Interviewer: The target is an HTH deoR-type domain-containing protein from an unclassified Marinomonas: MKQTDNGIKKRALIATNERRQKILFLVEIEGEVSSHQLSQRFKISEKAIVRDLTTLEEANLLRQTSDGARCRE

The starting binder is a nanobody: QVQLVESGGGLVQPGGSLRLSCAASGSDFSRSVMGWYRQAPGKQRELVAHILSRGIGFYADSVKGRFTISRDNAKNTVYLQMNSLKPEDTAVYYCNEILVSFRGPTLSLEPREDSWGQGTQVTVSS

Here is the predicted structure of the unmutated complex.
């Protein structure tokens, strides 16, 4: 039997999206980043950035702030 | 003047486990990004796993689910737990600091070329 949609979605969520991985490295280097700066750097909407930050925060990999994200303590 | 000492390699049967250690000195380890590399005979050195300063680990597809990278910042040590070992995992394993930089959206990950240790041999053979 083929792998179910839940298994595929879980792997896609765990498999590091290239942009999300880069966001984690930026937070690592800079400590804090703004959604606006990320949007400009990656040339995508702030809405797409906020979705990435929400996903990363739900995975406990960073903390969202009012305008972006910072590393978790 | 970064110094890196790898240990924990050995000869194991397929399906076996090993835990590699990497002792680092001469760097700001607590803020570093660290990686494990391996080099099989006749092949180029490849990144196997890396770990951010706060312990978030990333893995090559070939080892995902079998290998776990971790760190102990108080001991300036990085570990690689290797489970379900296969003959294709046979290689000399090296740790190193990964130099992280960006130019616009482009991420650059480069090992610190002046700090390679001697490595530790892992041999998986039936």
């Amino acid at each position: 039997m083929k792998q179910t949609d839940n298994g595929i979605k879980k792997r896609a969520l765990i498999a590091t999206n290239e942009r999300r991985q880069k966001i984690l490295f930026l937070v690592e280097i800079e400590g804090e980043v703004s959604s606006h700066q990320l949007s400009q750097r990656f040339k995508i909407s702030e809405k797409a950035i906020v979705r990435d930050l929400t996903t990363l925060e739900e995975a406990n990999l960073l903390r969202q702030t009012s305008d972006g994200a910072r590393c978790r303590e | 003047q970064v110094q890196l000492v790898e240990s924990g390699g050995g000869l194991v049967q397929p399906g076996g486990s090993l835990r590699l250690s990497c002792a680092a000195s001469g760097s700001d380890f607590s803020r570093s990004v660290m990686g494990w590399y391996r080099q099989a005979p006749g092949k180029q050195r490849e990144l196997v796993a890396h770990i951010l300063s706060r312990g978030i680990g990333f893995y090559a597809d070939s080892v995902k689910g079998r290998f776990t990278i971790s760190r102990d910042n108080a001991k300036n040590t990085v570990y690689l737990q290797m489970n379900s070992l296969k003959p294709e995992d046979t290689a000399v394993y090296y740790c190193n600091e990964i130099l992280v930089s960006f130019r616009g959206p482009t991420l650059s990950l480069e090992p610190r070329e002046d700090s390679w240790g001697q490595g530790t041999q892992v041999t998986v053979s039936s």

How does it sit on the target?

Designer: It gathers around the target helix bearing F25. From the binder's CDR2, H50 and L52 rest against that ring, F58 covers target Q21 and L24, and I56 touches target L61. Binder S53 hydrogen-bonds to target E28, which also forms a salt bridge with binder R54. CDR3 brings V100, F102, L107 and L109 to target F25, while the backbone of G104 and P105 bonds to target R41 and K22, respectively.

Numbering is sequential along each chain and follows no antibody scheme. All structures and effects here are computed, and none is confirmed by experiment. Each variant mutates the best binder so far, the template.

Interviewer: True or false: relative to the template, F58->R with L109->A would favor binding.

Designer: False; predicted binding falls sharply. Binder F58 lies against target Q21 and L24, and binder L109 against target F25. Introducing a charge and shortening a leucine probably costs nonpolar packing, but there is no reliable pose, and neither mutation can be singled out.

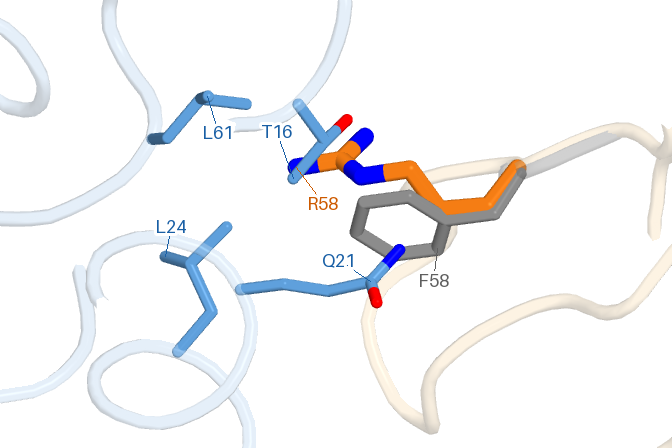
F58->R overlaid on the template's pose, with the old side chain gray, the new one orange, and target T16, Q21, L24 and L61 blue. The close-ups each come from a single predicted structure, whose polar contacts are dashed; the description keeps to bonds found in a majority of the models.

Interviewer: Characterise the effect of L109->M on binding.

Designer: Unfavorable: modelled binding suffers. The leucine rests on target F25, while the methionine variant cannot be placed with confidence. Both are hydrophobic, so leucine's branched, less flexible shape may be what suits the ring.

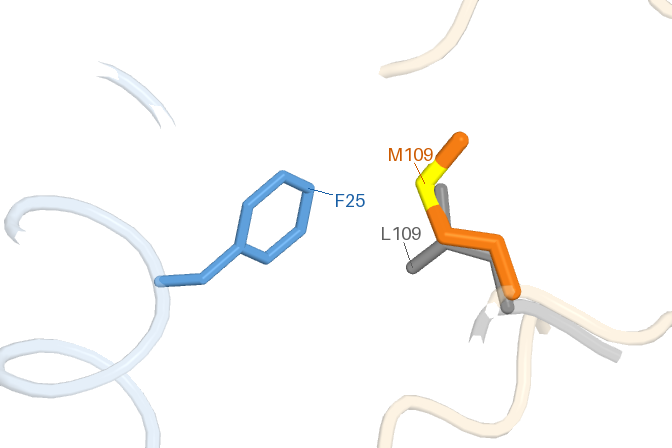
L109->M beside target F25.

Interviewer: Is the variant with L52->F and R54->W a weaker or stronger partner?

Designer: Weaker, the prediction suggests. Binder L52 touches target L24, F25 and E28, and binder R54 pairs with that glutamate's charge. The mutations add bulk and remove the salt bridge, but with the new pose uncertain, the cause stays open.

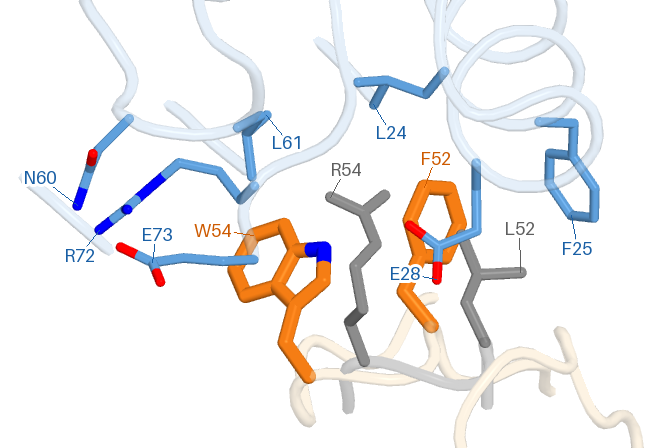
L52->F and R54->W with target L24, F25, E28, L61 and R72.

Interviewer: Does F102->W do anything to binding at all?

Designer: Yes, it is predicted to weaken it. Binder F102 nestles among target K22, F25, L26 and I29. The variant has no dependable pose; perhaps the larger indole fits that space poorly.

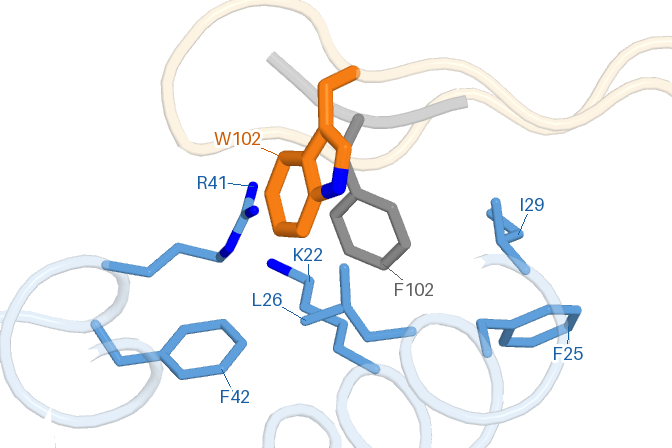
F102->W overlaid on the template's pose, among target K22, F25, L26 and I29.

Interviewer: Is L52->Y with V100->T tolerated without loss of affinity?

Designer: No, much of the predicted affinity is lost. Binder L52 and V100 both lean on target F25, and each mutation brings a hydroxyl to this largely nonpolar patch. Burying one without a partner could be costly, though no trustworthy structure shows where they go.

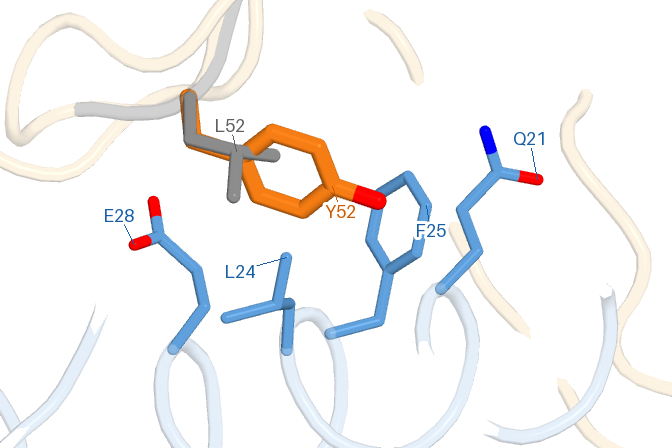
L52->Y overlaid on the template's pose, near target Q21, L24, F25 and E28.

Interviewer: Does binding get worse or better with R54->W and P105->D?

Designer: Better, by the prediction, and both enter the template. Where the arginine offers a salt bridge to target E28 and contact with C71, tryptophan spreads over target L24, V27, E28, C71 and R72 and hydrogen-bonds to the backbone of L61. Binder D105 keeps the proline's backbone bond to target K22 and its contact with F42. The indole's broad footprint is a plausible reason, but the credit belongs to the pair.

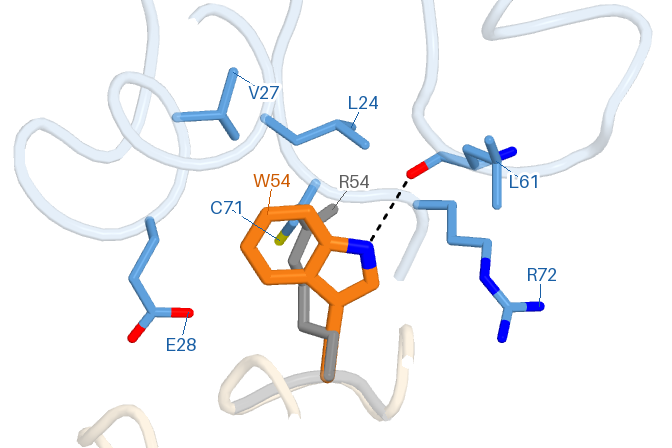
R54->W in the variant's pose, with target L24, V27, E28, L61, C71 and R72.

Interviewer: True or false: L107->V would favor binding.

Designer: False; it is expected to disfavor binding strongly. Leucine reaches target K22 and F25, whereas valine keeps only F25, and binder F58 also loses target L24. Valine seems too short to span the lysine's hydrocarbon stem and the ring.

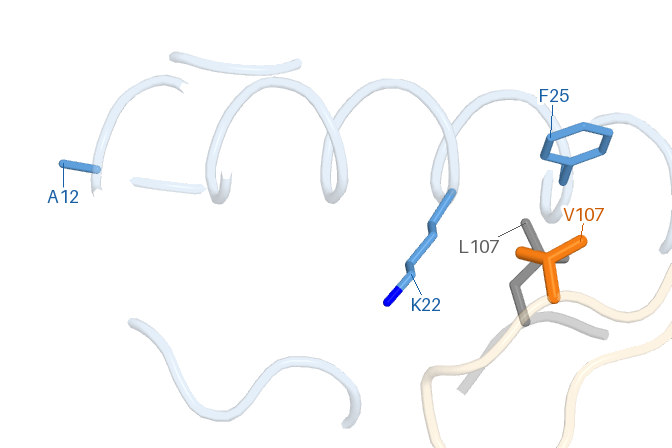
L107->V with target A12, K22 and F25.

Interviewer: Characterise the effect of L52->F with L107->M.

Designer: Favorable: computed binding improves, and both are carried forward. Binder F52 retains target L24, F25 and E28, and binder M107 is long enough to keep target K22 and F25. The pose shifts, bringing binder F58 onto target L61, so the overall fit may be closer. F52 and W54 fare worse together on the starting design, which suggests their value depends on what occupies binder positions 105 and 107.

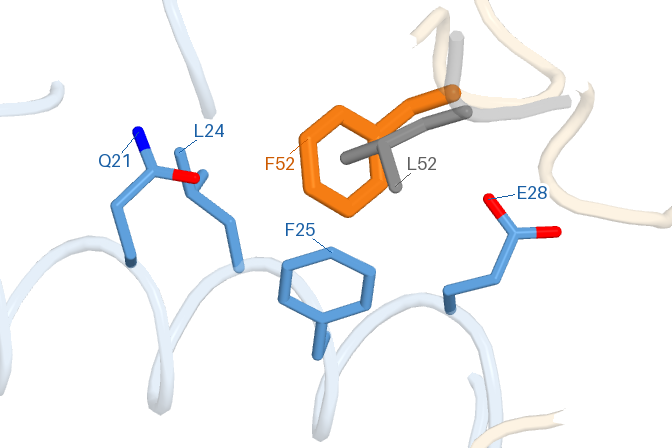
L52->F with target Q21, L24, F25 and E28.

Interviewer: Does S53->R with W54->R make a weaker or stronger partner?

Designer: Far weaker, it appears from the model, which finds no convincing placement. The template's S53 bonds to target E28 through backbone and side chain, and its W54 covers the neighboring surface. Long, charged arginines probably cannot reproduce that compact arrangement.

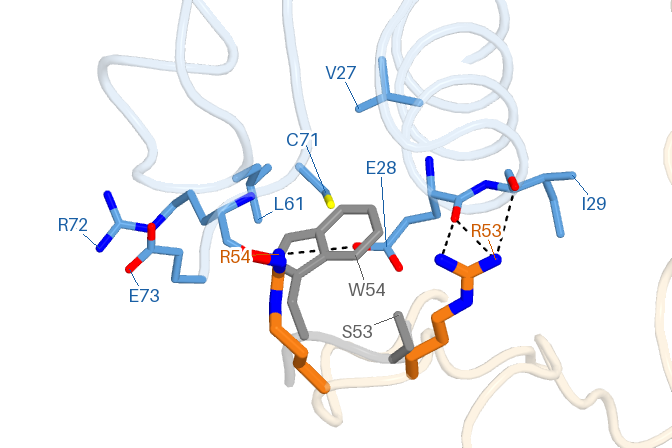
S53->R and W54->R with target V27, E28, L61, C71 and R72.

Interviewer: Does F52->Y with D105->W do anything to binding?

Designer: Yes, it greatly weakens predicted binding, leaving the pose unresolved. Binder F52 lies on target L24, F25 and E28, where a hydroxyl may again be unwelcome. Alternatively, tryptophan may crowd the loop where binder D105 meets target K22 and F42.

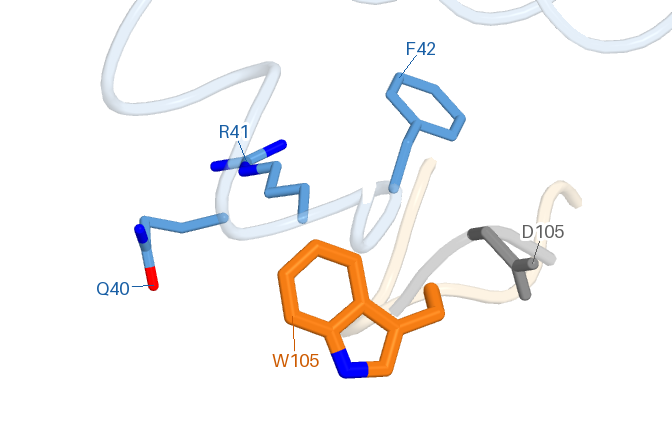
D105->W with target Q40, R41 and F42.

Interviewer: Is R31->N with D105->E tolerated without loss of affinity?

Designer: No, modelled affinity drops steeply, and no reliable pose emerges. Binder R31 only grazes target E28, and glutamate preserves the charge of binder D105 beside target K22 and F42. The contacts do not explain so large a loss.

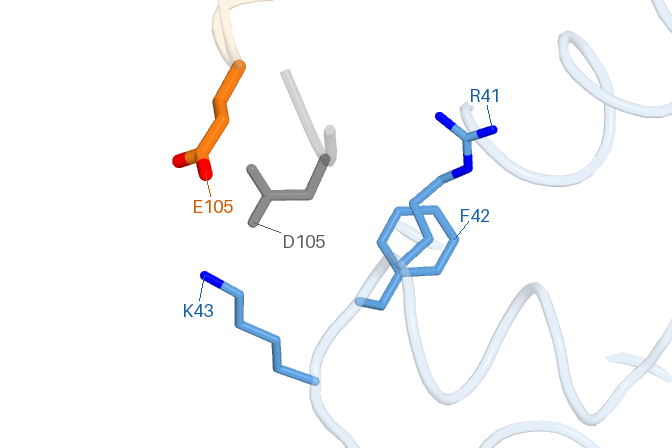
D105->E overlaid on the template's pose, near target R41, F42 and K43.

Interviewer: Can you tell me whether binding gets worse or better with S53->T?

Designer: Much worse, going by the prediction. Threonine keeps a side-chain hydrogen bond to target E28 and presses against it, but the serine's backbone bond disappears. The binder shifts, and its W54 loses target L24, V27 and the bond to L61. The extra methyl group seems enough to pry this part of CDR2 out of place.

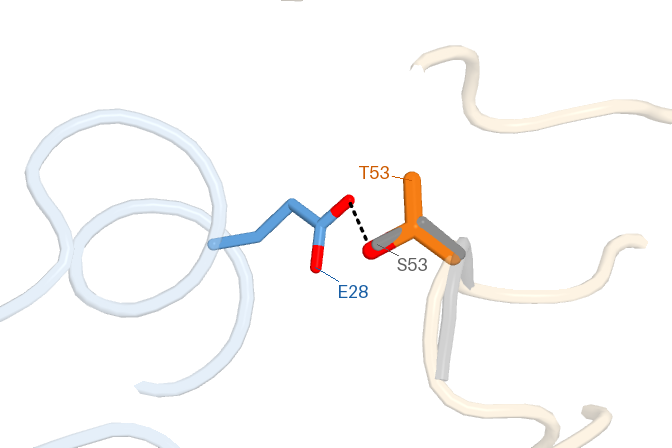
S53->T in the variant's pose, beside target E28.

Interviewer: True or false: S32->V would favor binding.

Designer: True, as computed, and V32 joins the template. Serine and valine alike only brush target E28, so direct contacts do not account for the gain. Valine might steady CDR1, but that is conjecture.

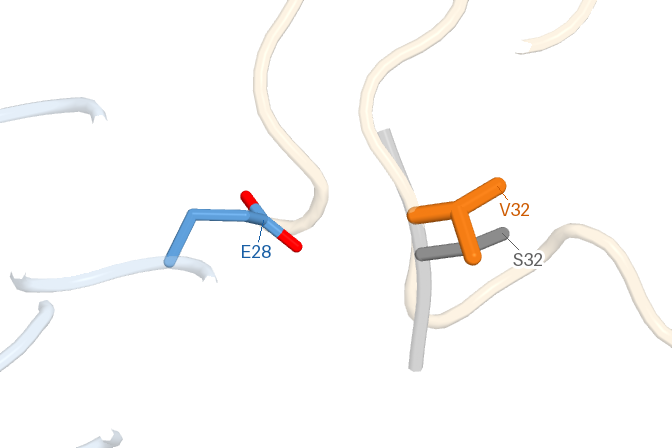
S32->V near target E28.

Interviewer: Characterise the effect of F58->Q with D105->Y.

Designer: Very unfavorable for predicted binding. Binder F58 now covers target A15, Q21, L24 and L61; glutamine offers only a hydrogen bond to Q21, and binder I56 loses target L24. Binder Y105 keeps the aspartate's contacts and adds target R41 and K43. The missing ring at 58 is therefore the likelier cause, though it is not isolated.

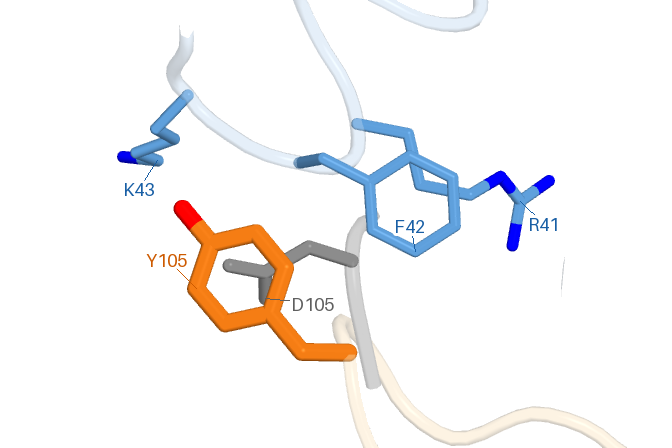
D105->Y with target R41, F42 and K43.

Interviewer: Is the variant with F102->S and D105->S a weaker or stronger partner?

Designer: Much weaker, the model suggests. Binder F102 and D105 together engage target K22, F25, L26, I29 and F42, whereas neither serine holds a lasting contact. The pose moves: binder I98, V100 and M107 pick up contacts, but binder W54 loses target V27, C71 and the bond to L61. Loosening CDR3 seems to unsettle CDR2 as well.

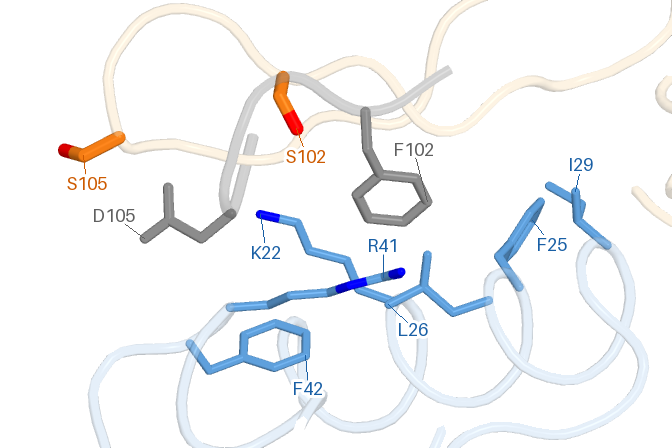
F102->S and D105->S with target K22, F25, L26, I29, R41 and F42.

Interviewer: Does G104->K do anything to binding at all?

Designer: Yes, it severely weakens computed binding. The glycine's backbone bonds to target R41, while lysine finds no stable partner. Binder F102 trades target K22 for R41 and binder M107 gains target L26, but CDR2 loses some packing. Glycine probably permits a turn that is strained once a side chain is added.

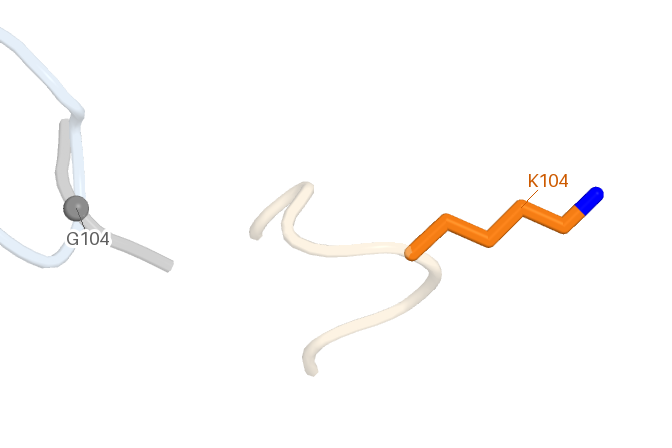
G104->K in the variant's pose, with no target residue near enough to draw.

Interviewer: Is V100->S with L109->I tolerated without loss of affinity?

Designer: No, the expected loss is large. Both original residues touch target F25. Isoleucine still does, but serine merely skims target L26 and I29. The binder shifts, and despite new contacts, including a hydrogen bond from its W54 to target E28, that tryptophan loses its packing on target V27 and E28 and its bond to L61. Removing the valine's nonpolar support may be responsible, though the altered branching at 109 could contribute.

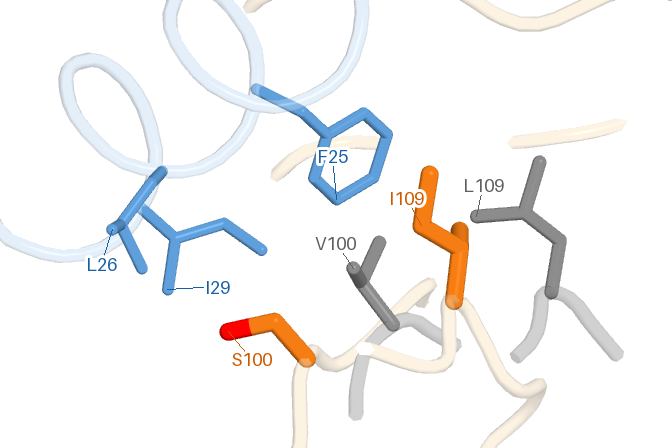
V100->S and L109->I with target F25, L26 and I29.

Interviewer: Does binding get worse or better with S53->K and F58->H?

Designer: Far worse in the prediction, with no settled pose. Lysine could in principle pair with target E28, but may not fit where the small serine bonds to it. Histidine is smaller and more polar than phenylalanine, so it probably covers target A15, L24 and L61 less well.

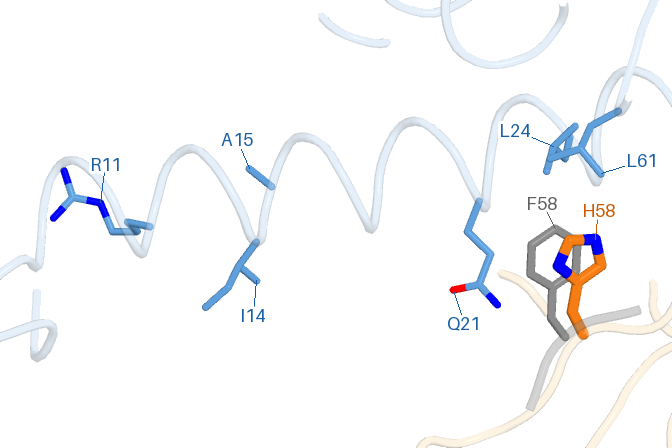
F58->H with target A15, Q21, L24 and L61.

Interviewer: True or false: F58->Y with F102->Y would favor binding.

Designer: False; modelled binding is far poorer, and the new contacts are uncertain. Binder F58 lies against target L24 and L61, and binder F102 against target F25, L26 and I29. Each ring gains only a hydroxyl, which suggests that at least one site lacks the room or a polar partner for it.

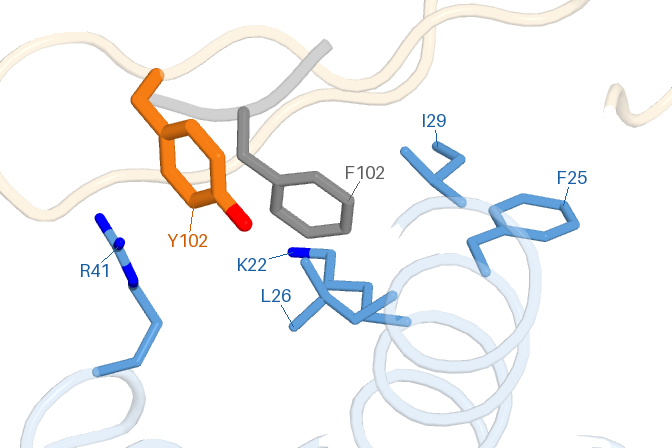
F102->Y with target K22, F25, L26, I29 and R41.

Interviewer: Which design comes out best overall?

Designer: The one carrying S32->V, L52->F, R54->W, P105->D and L107->M. It is predicted to bind far better than the start, with a confidently modelled interface.

Its sequence is: QVQLVESGGGLVQPGGSLRLSCAASGSDFSRVVMGWYRQAPGKQRELVAHIFSWGIGFYADSVKGRFTISRDNAKNTVYLQMNSLKPEDTAVYYCNEILVSFRGDTMSLEPREDSWGQGTQVTVSS

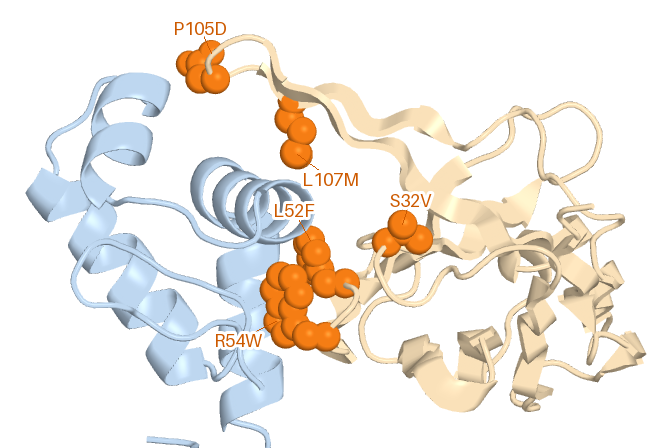
The whole final complex, with the target pale blue, the binder pale orange and the side chains that differ from the start as orange spheres.

Interviewer: What does this target want from a binder?

Designer: The predictions favor a nonpolar collar around target F25, formed by binder F52, V100, F102, M107 and L109. Beside it, binder W54, I56 and F58 cover the patch around target L24 and L61. Hydrogen bonds appear to position the loops: binder S53 to target E28, and the backbone of binder G104 and D105 to target R41 and K22. Valine at binder position 32 helps for reasons the contacts leave unclear.

Shape seems to matter as much as chemistry. Single mutations in the binder favor serine over threonine at 53, phenylalanine over tryptophan at 102, glycine over lysine at 104, more reach than valine has at 107, and leucine over methionine at 109. Less directly, since the evidence comes from paired mutations, the predictions favor avoiding long, charged side chains at 53 and keeping polar groups, even a tyrosine hydroxyl, out of 52, 58, 100 and 102.